Scientist: What surface does this nanobody cover on its target, a bacterial adenylate cyclase?

Colleague: It covers several strands and their neighboring loops, where hydrophobic side chains lie among charged ones. Every structure and binding outcome here is computed, and none comes from measurement.

Scientist: The target sequence is MPSNIEIKARLSNPQRQHALAQQLADGPAVIIPQRDTFFPCPQGRLKLREFPGADAPAELILYRRADQPGPKQSEYQILAMPQPEESRAFLSAALGTLRTVRKTRTLYMRGQTRIHLDEVEGLGSFLELEVVLREGQTAADGQAVAEELLRLLEIPADALISGAYADLLAAQAAT

The starting nanobody is QVQLQESGGGLVQPGGSLRLSCAASGTLIFLHNMGWYRQAPGKERELVASIKINGRIKYAESVEGRFTISRDNVKNTLYLQMNSLKPEDTAMYYCRDEDSQSWGQGTQVTVSS

Modelled complex:
Amino acid sequence: MPSNIEIKARLSNPQRQHALAQQLADGPAVIIPQRDTFFPCPQGRLKLREFPGADAPAELILYRRADQPGPKQSEYQILAMPQPEESRAFLSAALGTLRTVRKTRTLYMRGQTRIHLDEVEGLGSFLELEVVLREGQTAADGQAVAEELLRLLEIPADALISGAYADLLAAQAAT
Amino acid sequence: QVQLQESGGGLVQPGGSLRLSCAASGTLIFLHNMGWYRQAPGKERELVASIKINGRIKYAESVEGRFTISRDNVKNTLYLQMNSLKPEDTAMYYCRDEDSQSWGQGTQVTVSS
């Protein structure tokens, strides 16, 4: 199972972070539109991630870790779903749906880290860091990489958040 | 869990061609940096070709112009087209997902008269 350190932050001035991320990146940005559909699941969190316009399979993703603030290591499983629309219809009929999250993700690669700048429909702008741990690296090593990047990207500690975008959307609707 | 399965190796004469395939599960390869590596007996494993998520491609000097890395997003499969094969290309060829650092089991390529 892949081991990653993940950090999420809310952005008030995403143009600044885009500029910083581009300076830090190893190459050009990659634009990835996404539609995440969440389904009820007693064993964790289950979502289907589609990539509109990409002519690619969807990802059926199962997460098995409790969320917490700050850098964290994720455990997940992914199945490629070659027929995204049929998969969404089948799963929705079988399980019902909890929420749909639409976003445009801009990805900047730097070394072992993915710097995601997300524009989430109905919710605003976010940063996600995903640090891929290399062989021989500990979770502490990955956390150090993430913390240095937060500093270089000018992300203050009080901007850090936890929880999935689906949960944030649900909380927003309740107010 | 990322799983990678190579195929398409075999015995071929000098000047011949082979196409290696790497079928992936547990990830979508168009979202990952991917590579082909090879290891000849008694030598260290070396990078042959890589393709990054942003589409940048690199080749080892010894194969540039003869080998082509590509991917099929729908089939979730990475390819290595090997043309103008030489005896020095004889090796076990491995697919790697650079982000998960997962390796396939490898496929043998043997180039001999």
């Amino acid at each position: 199972m892949p081991s990653n350190i993940e950090i999420k932050a809310r952005l008030s001035n995403p143009q600044r972070q885009h500029a910083l991320a581009q300076q830090l990146a190893d190459g050009p940005a990659v634009i990835i539109p996404q539609r995440d559909t969440f389904f009820p699941c007693p064993q964790g969190r289950l979502k289907l991630r589609e990539f509109p316009g990409a002519d690619a399979p969807a990802e059926l993703i199962l997460y098995r870790r409790a969320d917490q603030p700050g850098p964290k290591q994720s455990e997940y499983q992914i199945l490629a779903m070659p027929q995204p629309e049929e998969s969404r219809a089948f799963l929705s009929a079988a399980l019902g749906t909890l929420r749909t999250v639409r976003k445009t993700r801009t990805l900047y690669m730097r070394g072992q880290t993915r710097i995601h700048l997300d524009e989430v429909e109905g919710l605003g702008s976010f940063l996600e860091l995903e640090v891929v741990l290399r062989e021989g690296q500990t979770a502490a090593d990955g956390q150090a990489v993430a913390e240095e990047l937060l500093r270089l990207l000018e992300i203050p500690a009080d901007a850090l958040i936890s929880g999935a975008y689906a949960d944030l959307l649900a909380a927003q609707a309740a107010t | 869990q990322v799983q990678l399965q190579e195929s398409g190796g075999g015995l071929v004469q000098p000047g011949g061609s082979l196409r290696l395939s790497c079928a992936a599960s547990g990830t979508l390869i168009f979202l990952h940096n991917m590579g082909w590596y090879r290891q000849a007996p008694g030598k260290e494993r070396e990078l042959v070709a890589s393709i990054k998520i942003n589409g940048r491609i690199k080749y080892a000097e010894s194969v540039e112009g003869r080998f082509t890395i590509s991917r099929d997003n729908v089939k979730n499969t990475l390819y290595l087209q090997m043309n103008s094969l030489k005896p020095e290309d004889t090796a076990m060829y491995y697919c790697r997902d650079e982000d998960s650092q997962s390796w396939g089991q490898g496929t043998q390529v043997t180039v001999s008269s």

Numbering runs sequentially along each chain, without an antibody scheme. Where do they meet?

Colleague: In the binder's first recognition loop, CDR1, L28, F30 and L31 gather around target F51. I53 in CDR2 rests on target L107 and M109, and D99 in CDR3 forms a salt bridge with target R114. Each trial modifies the running best, initially this design.

Scientist: What does F30Y/L31W/N33D do in CDR1?

Colleague: Predicted affinity falls sharply. Originally, F30 touches target F51 and A56, L31 touches target I32 and F51, and N33 grazes target M109. The variant has no reliable pose. Added bulk or polarity may disturb this hydrophobic patch, but no single swap can be blamed.

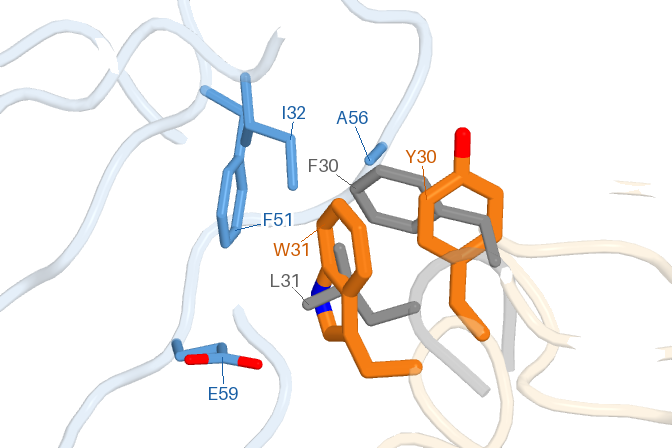
Binder swaps L31W/F30Y near target I32, F51, A56 and E59, with old side chains gray, new ones orange and target residues blue. These views use one predicted model apiece and draw its polar contacts as dashes; a bond that most other predictions lack is treated as absent in the text.

Scientist: What about L28Y in the same loop?

Colleague: It is a far poorer predicted binder. Tyrosine keeps leucine's contacts with target F51, P57 and E59, reaches A80 and hydrogen-bonds to the A58 backbone. Those additions don't explain the loss, though the larger ring may fit awkwardly.

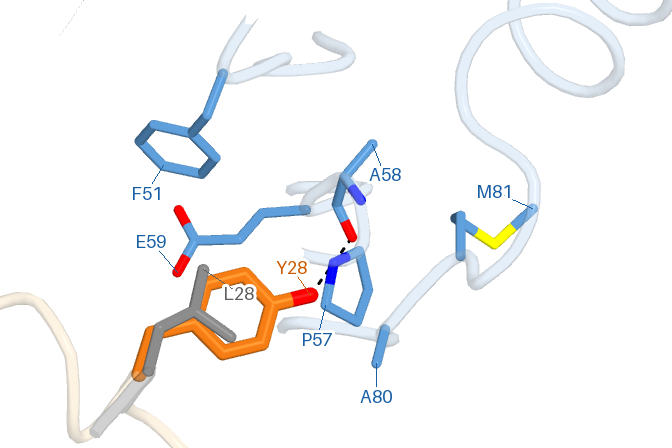
Binder L28Y among target F51, P57, A58, E59 and A80.

Scientist: And H32Y/N54W/Q101E, with a swap in each CDR?

Colleague: This is predicted to boost binding and becomes the running best. Y32 lies against target R114, which histidine only brushed. W54 replaces a glancing contact by covering target D26, G27, P28 and M109, plausibly burying more surface. E101 stays against target R134 but loses glutamine's hydrogen bond to the L133 backbone. Meanwhile, binder I53 shifts from target L107 and M109 to V30. The swaps share the credit.

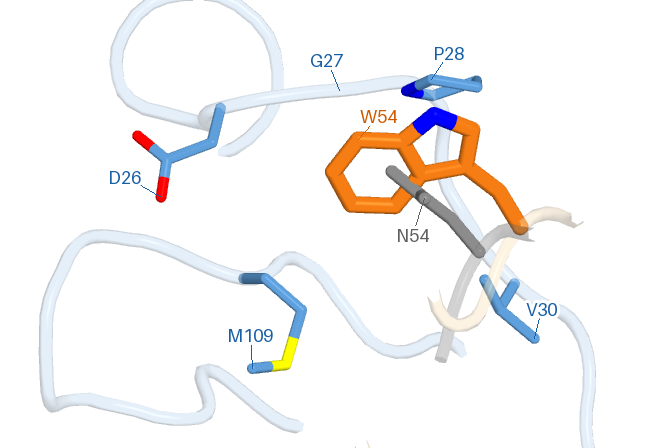
Binder N54W beside target D26, G27, P28, V30 and M109.

Scientist: How does G26N/L31N/D99G fare?

Colleague: The calculation strongly disfavors it and finds no dependable pose. G26 only skimmed target I78, but L31N puts a polar amide where leucine met target I32 and F51, and D99G removes the charge paired with target R114. Any of them could contribute.

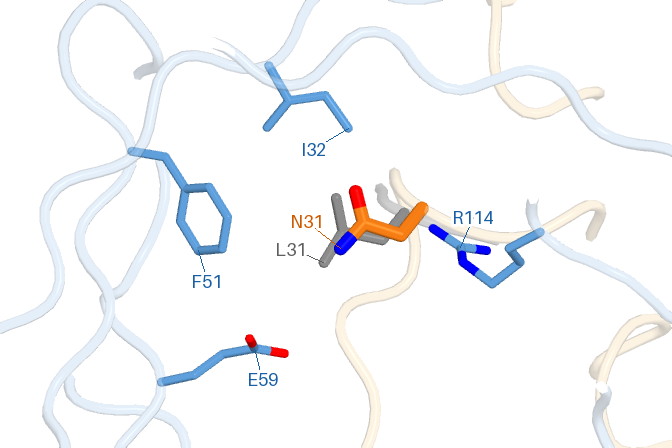
Binder L31N, laid onto the earlier design's pose, near target I32, F51, E59 and R114.

Scientist: What happens with S100R in CDR3?

Colleague: Predicted affinity rises, so the swap is carried forward. Serine had no consistent partner, whereas arginine reaches target V132, perhaps using the nonpolar stretch of its long side chain. Binder I53 also regains target L107 and M109.

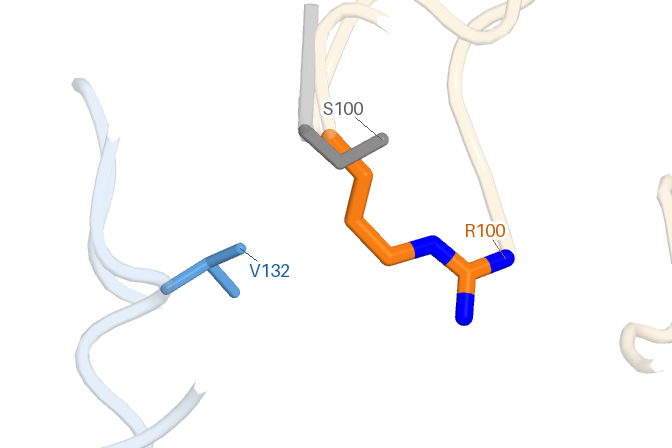
Binder S100R beside target V132.

Scientist: What does I53V/W54N/E101Q give?

Colleague: It is far inferior by the score. The shorter V53 loses target M109, and N54 retains only target P28 from tryptophan's footprint. Q101 adds target V132 while binder R100 loses it. Reduced coverage by CDR2 is a plausible cause.

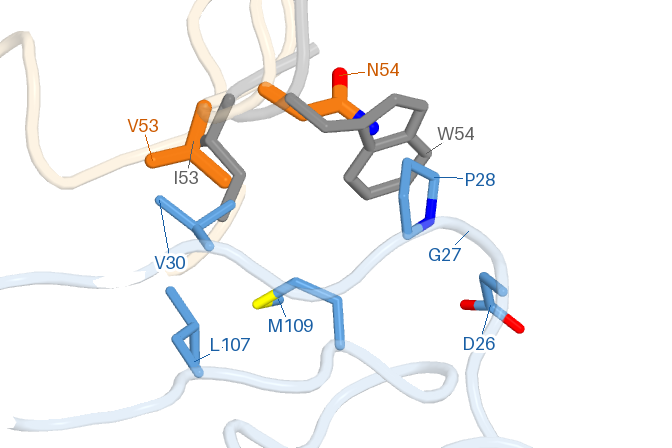
Binder W54N/I53V near target D26, P28, V30, L107 and M109.

Scientist: And W54S/R100L/E101Q?

Colleague: That trial is predicted to diminish binding. The small S54 scarcely reaches target P28 and V30, and L100 meets target P2 instead of V132. Q101 gains a hydrogen bond to target R134, apparently too little to compensate.

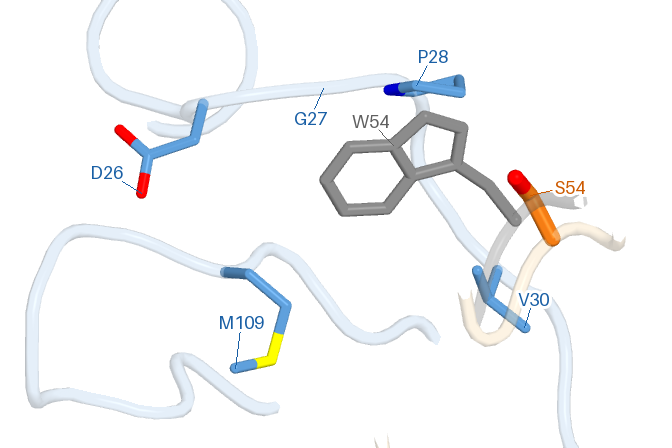
Binder W54S beside target D26, G27, P28, V30 and M109.

Scientist: How about Y32N/W54N/E101N?

Colleague: Predicted affinity falls steeply. N32 hydrogen-bonds to target R114 in place of the ring's packing, N54 merely brushes the patch around target P28, and N101 leaves target R134. Small amides seem poor substitutes for the lost surface, even with a new hydrogen bond from binder R56 to the target D26 backbone.

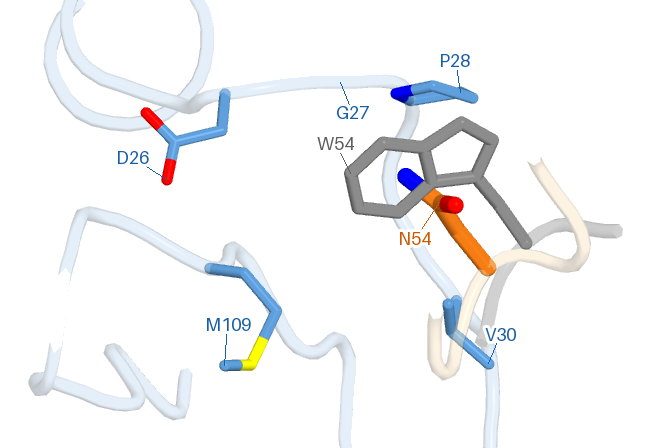
Binder W54N with target D26, G27, P28, V30 and M109.

Scientist: What does R56K do in CDR2?

Colleague: Predicted affinity is essentially unchanged. Neither residue holds a steady target contact here, and both are positive, which may explain the tolerance. The running best keeps R56.

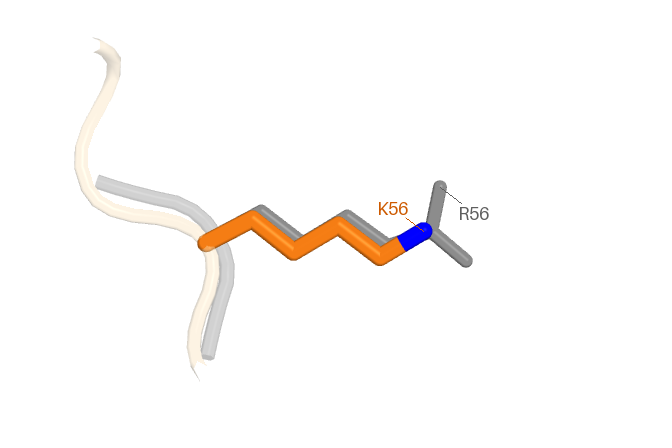
Binder R56K, with no target residue close enough to draw.

Scientist: And its neighbor, I57T?

Colleague: The two designs are about level by the score, so I57 stays. Neither side chain consistently engages the target. Binder R100 loses target V132 at little apparent cost, which cautions against crediting that contact alone for the S100R gain.

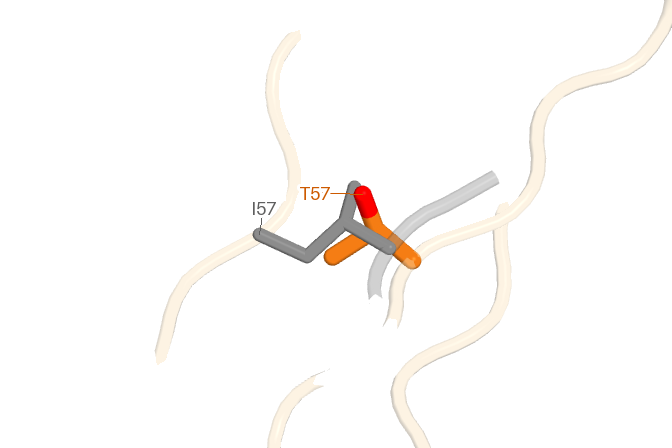
Binder I57T, with no target residue close enough to draw.

Scientist: What comes of F30W/W54N/E101N?

Colleague: It makes a much poorer predicted binder. W30 keeps target F51 and A56 and adds A54, but N54 only skims tryptophan's former patch, and N101 has no stable partner. Every trial removing W54 has lost ground, although always with other swaps alongside.

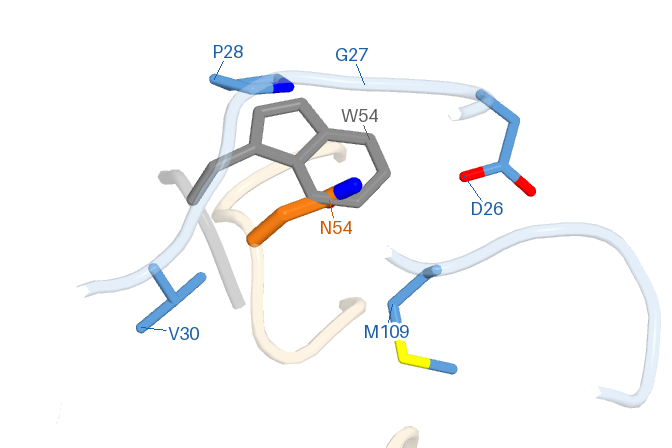
Binder W54N near target D26, G27, P28, V30 and M109.

Scientist: How does M34F/I53V/I57T compare?

Colleague: It is favored by the calculation and becomes the running best. Positions 34, in CDR1, and 57 lack steady target contacts before and after. V53 keeps target L107 and M109 but releases V30. In the binder's framework, N73 meets target A56 and V74 gains a backbone-to-backbone hydrogen bond with target D55, while D99 in CDR3 loses its salt bridge. The loops may settle differently, but the contacts don't identify the responsible swap.

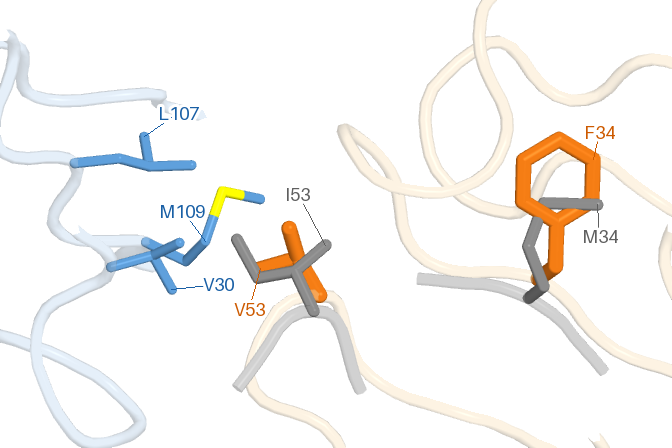
Binder I53V/M34F with target V30, L107 and M109.

Scientist: What about G26Y/Y32F/D99N?

Colleague: It is heavily disfavored by the calculation, with no trustworthy pose. It adds bulk near target I78, removes the hydroxyl from the ring on target R114, and neutralizes D99, whose backbone was hydrogen-bonded to target R134. Their effects can't be separated.

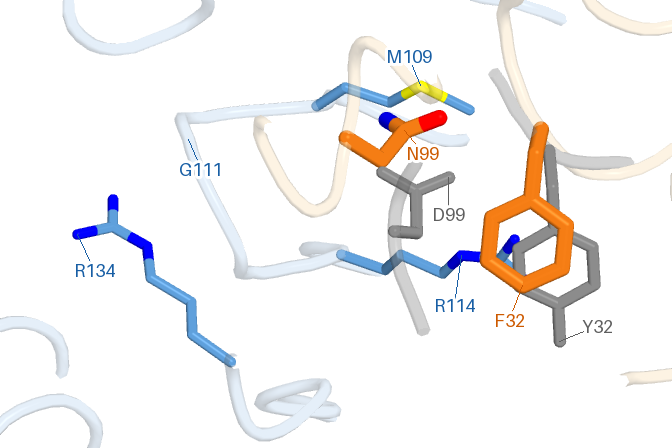
Binder D99N/Y32F near target M109, G111, R114 and R134.

Scientist: And L28F/D99F/R100K?

Colleague: This is predicted to diminish binding greatly. F99 keeps the backbone hydrogen bond and spreads over target M109, Q112, T113, R114 and V132. However, F28 loses target F51, and K100 loses arginine's light touch on target V132. As with L28Y, a ring may suit position 28 badly, though this trial doesn't isolate it.

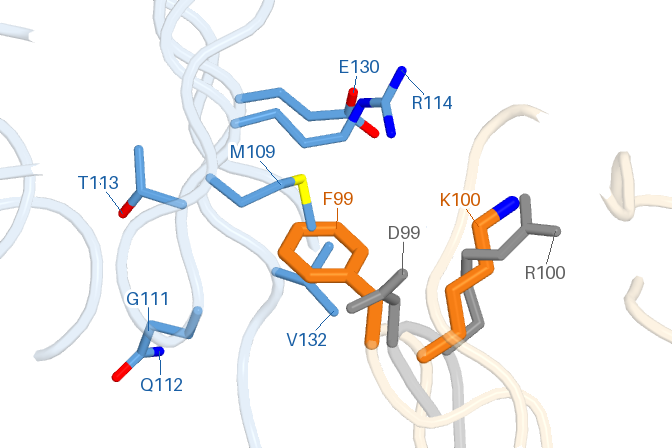
Binder D99F/R100K near target M109, Q112, T113, R114 and V132.

Scientist: What does L28K do alone?

Colleague: Predicted affinity falls. Lysine stays on target F51 and forms a salt bridge with E59, but gives up P57. The ion pair may not repay the cost of drawing a charge out of water and losing leucine's fit.

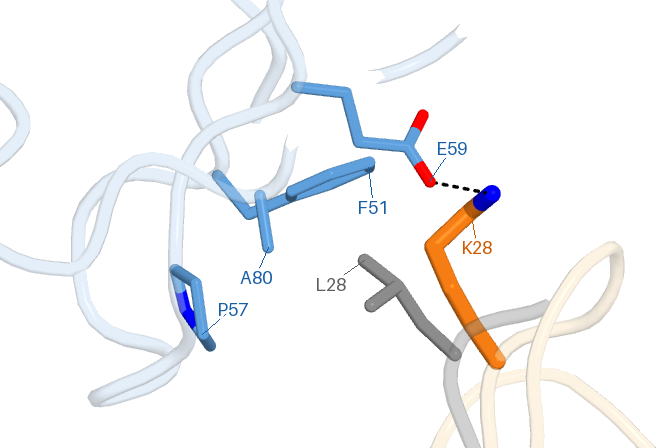
Binder L28K among target F51, P57, E59 and A80.

Scientist: And E98Y in CDR3?

Colleague: It is inferior by the score. Glutamate hardly reached target R134, whereas Y98 hydrogen-bonds to it through its own backbone. Binder V74 loses its backbone bond with target D55, so a local gain may come at a cost elsewhere.

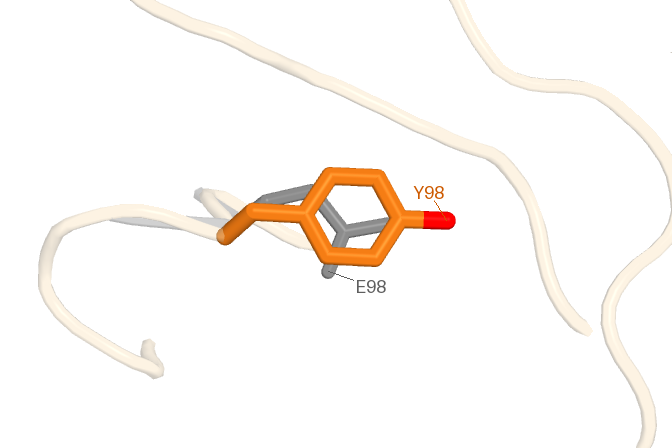
Binder E98Y, with no target residue close enough to draw.

Scientist: Which design is best overall?

Colleague: The one carrying H32Y/M34F/I53V/N54W/I57T/S100R/Q101E. It is a far better predicted binder than the start, with a confidently modelled interface. Its sequence is QVQLQESGGGLVQPGGSLRLSCAASGTLIFLYNFGWYRQAPGKERELVASIKVWGRTKYAESVEGRFTISRDNVKNTLYLQMNSLKPEDTAMYYCRDEDRESWGQGTQVTVSS

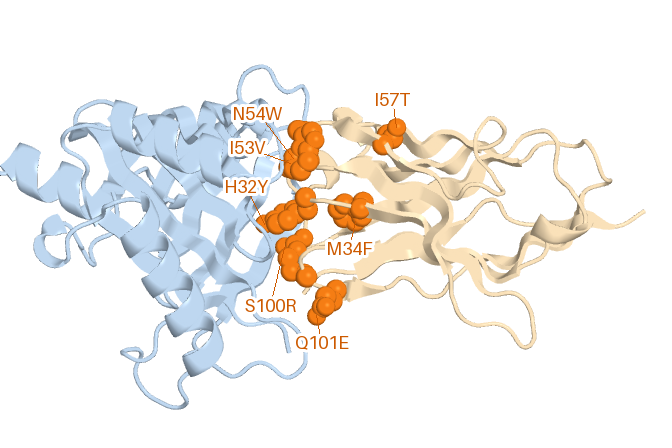
The final complex, with the target pale blue, the binder pale orange and side chains that differ from the start as orange spheres.

Scientist: What does this target want from a binder?

Colleague: The predictions favor hydrophobic L28, F30 and L31 around target F51, with the clearest evidence for leucine at 28. They also favor tyrosine at 32 against target R114, tryptophan at 54 across target D26 to P28, and an aliphatic residue at 53 on target L107 and M109, though these preferences come from combined swaps. In CDR3, arginine is preferred to serine at 100, while D99 and E101 meet target R134. Framework N73 and V74 hold the target loop from A54 to A56.

The predictions argue against rings or lysine at 28, small polar residues at 54, tyrosine at 98 and reshaping several CDR1 positions together. Above all, they favor preserving the hydrophobic fit over trading it for an extra hydrogen bond or salt bridge.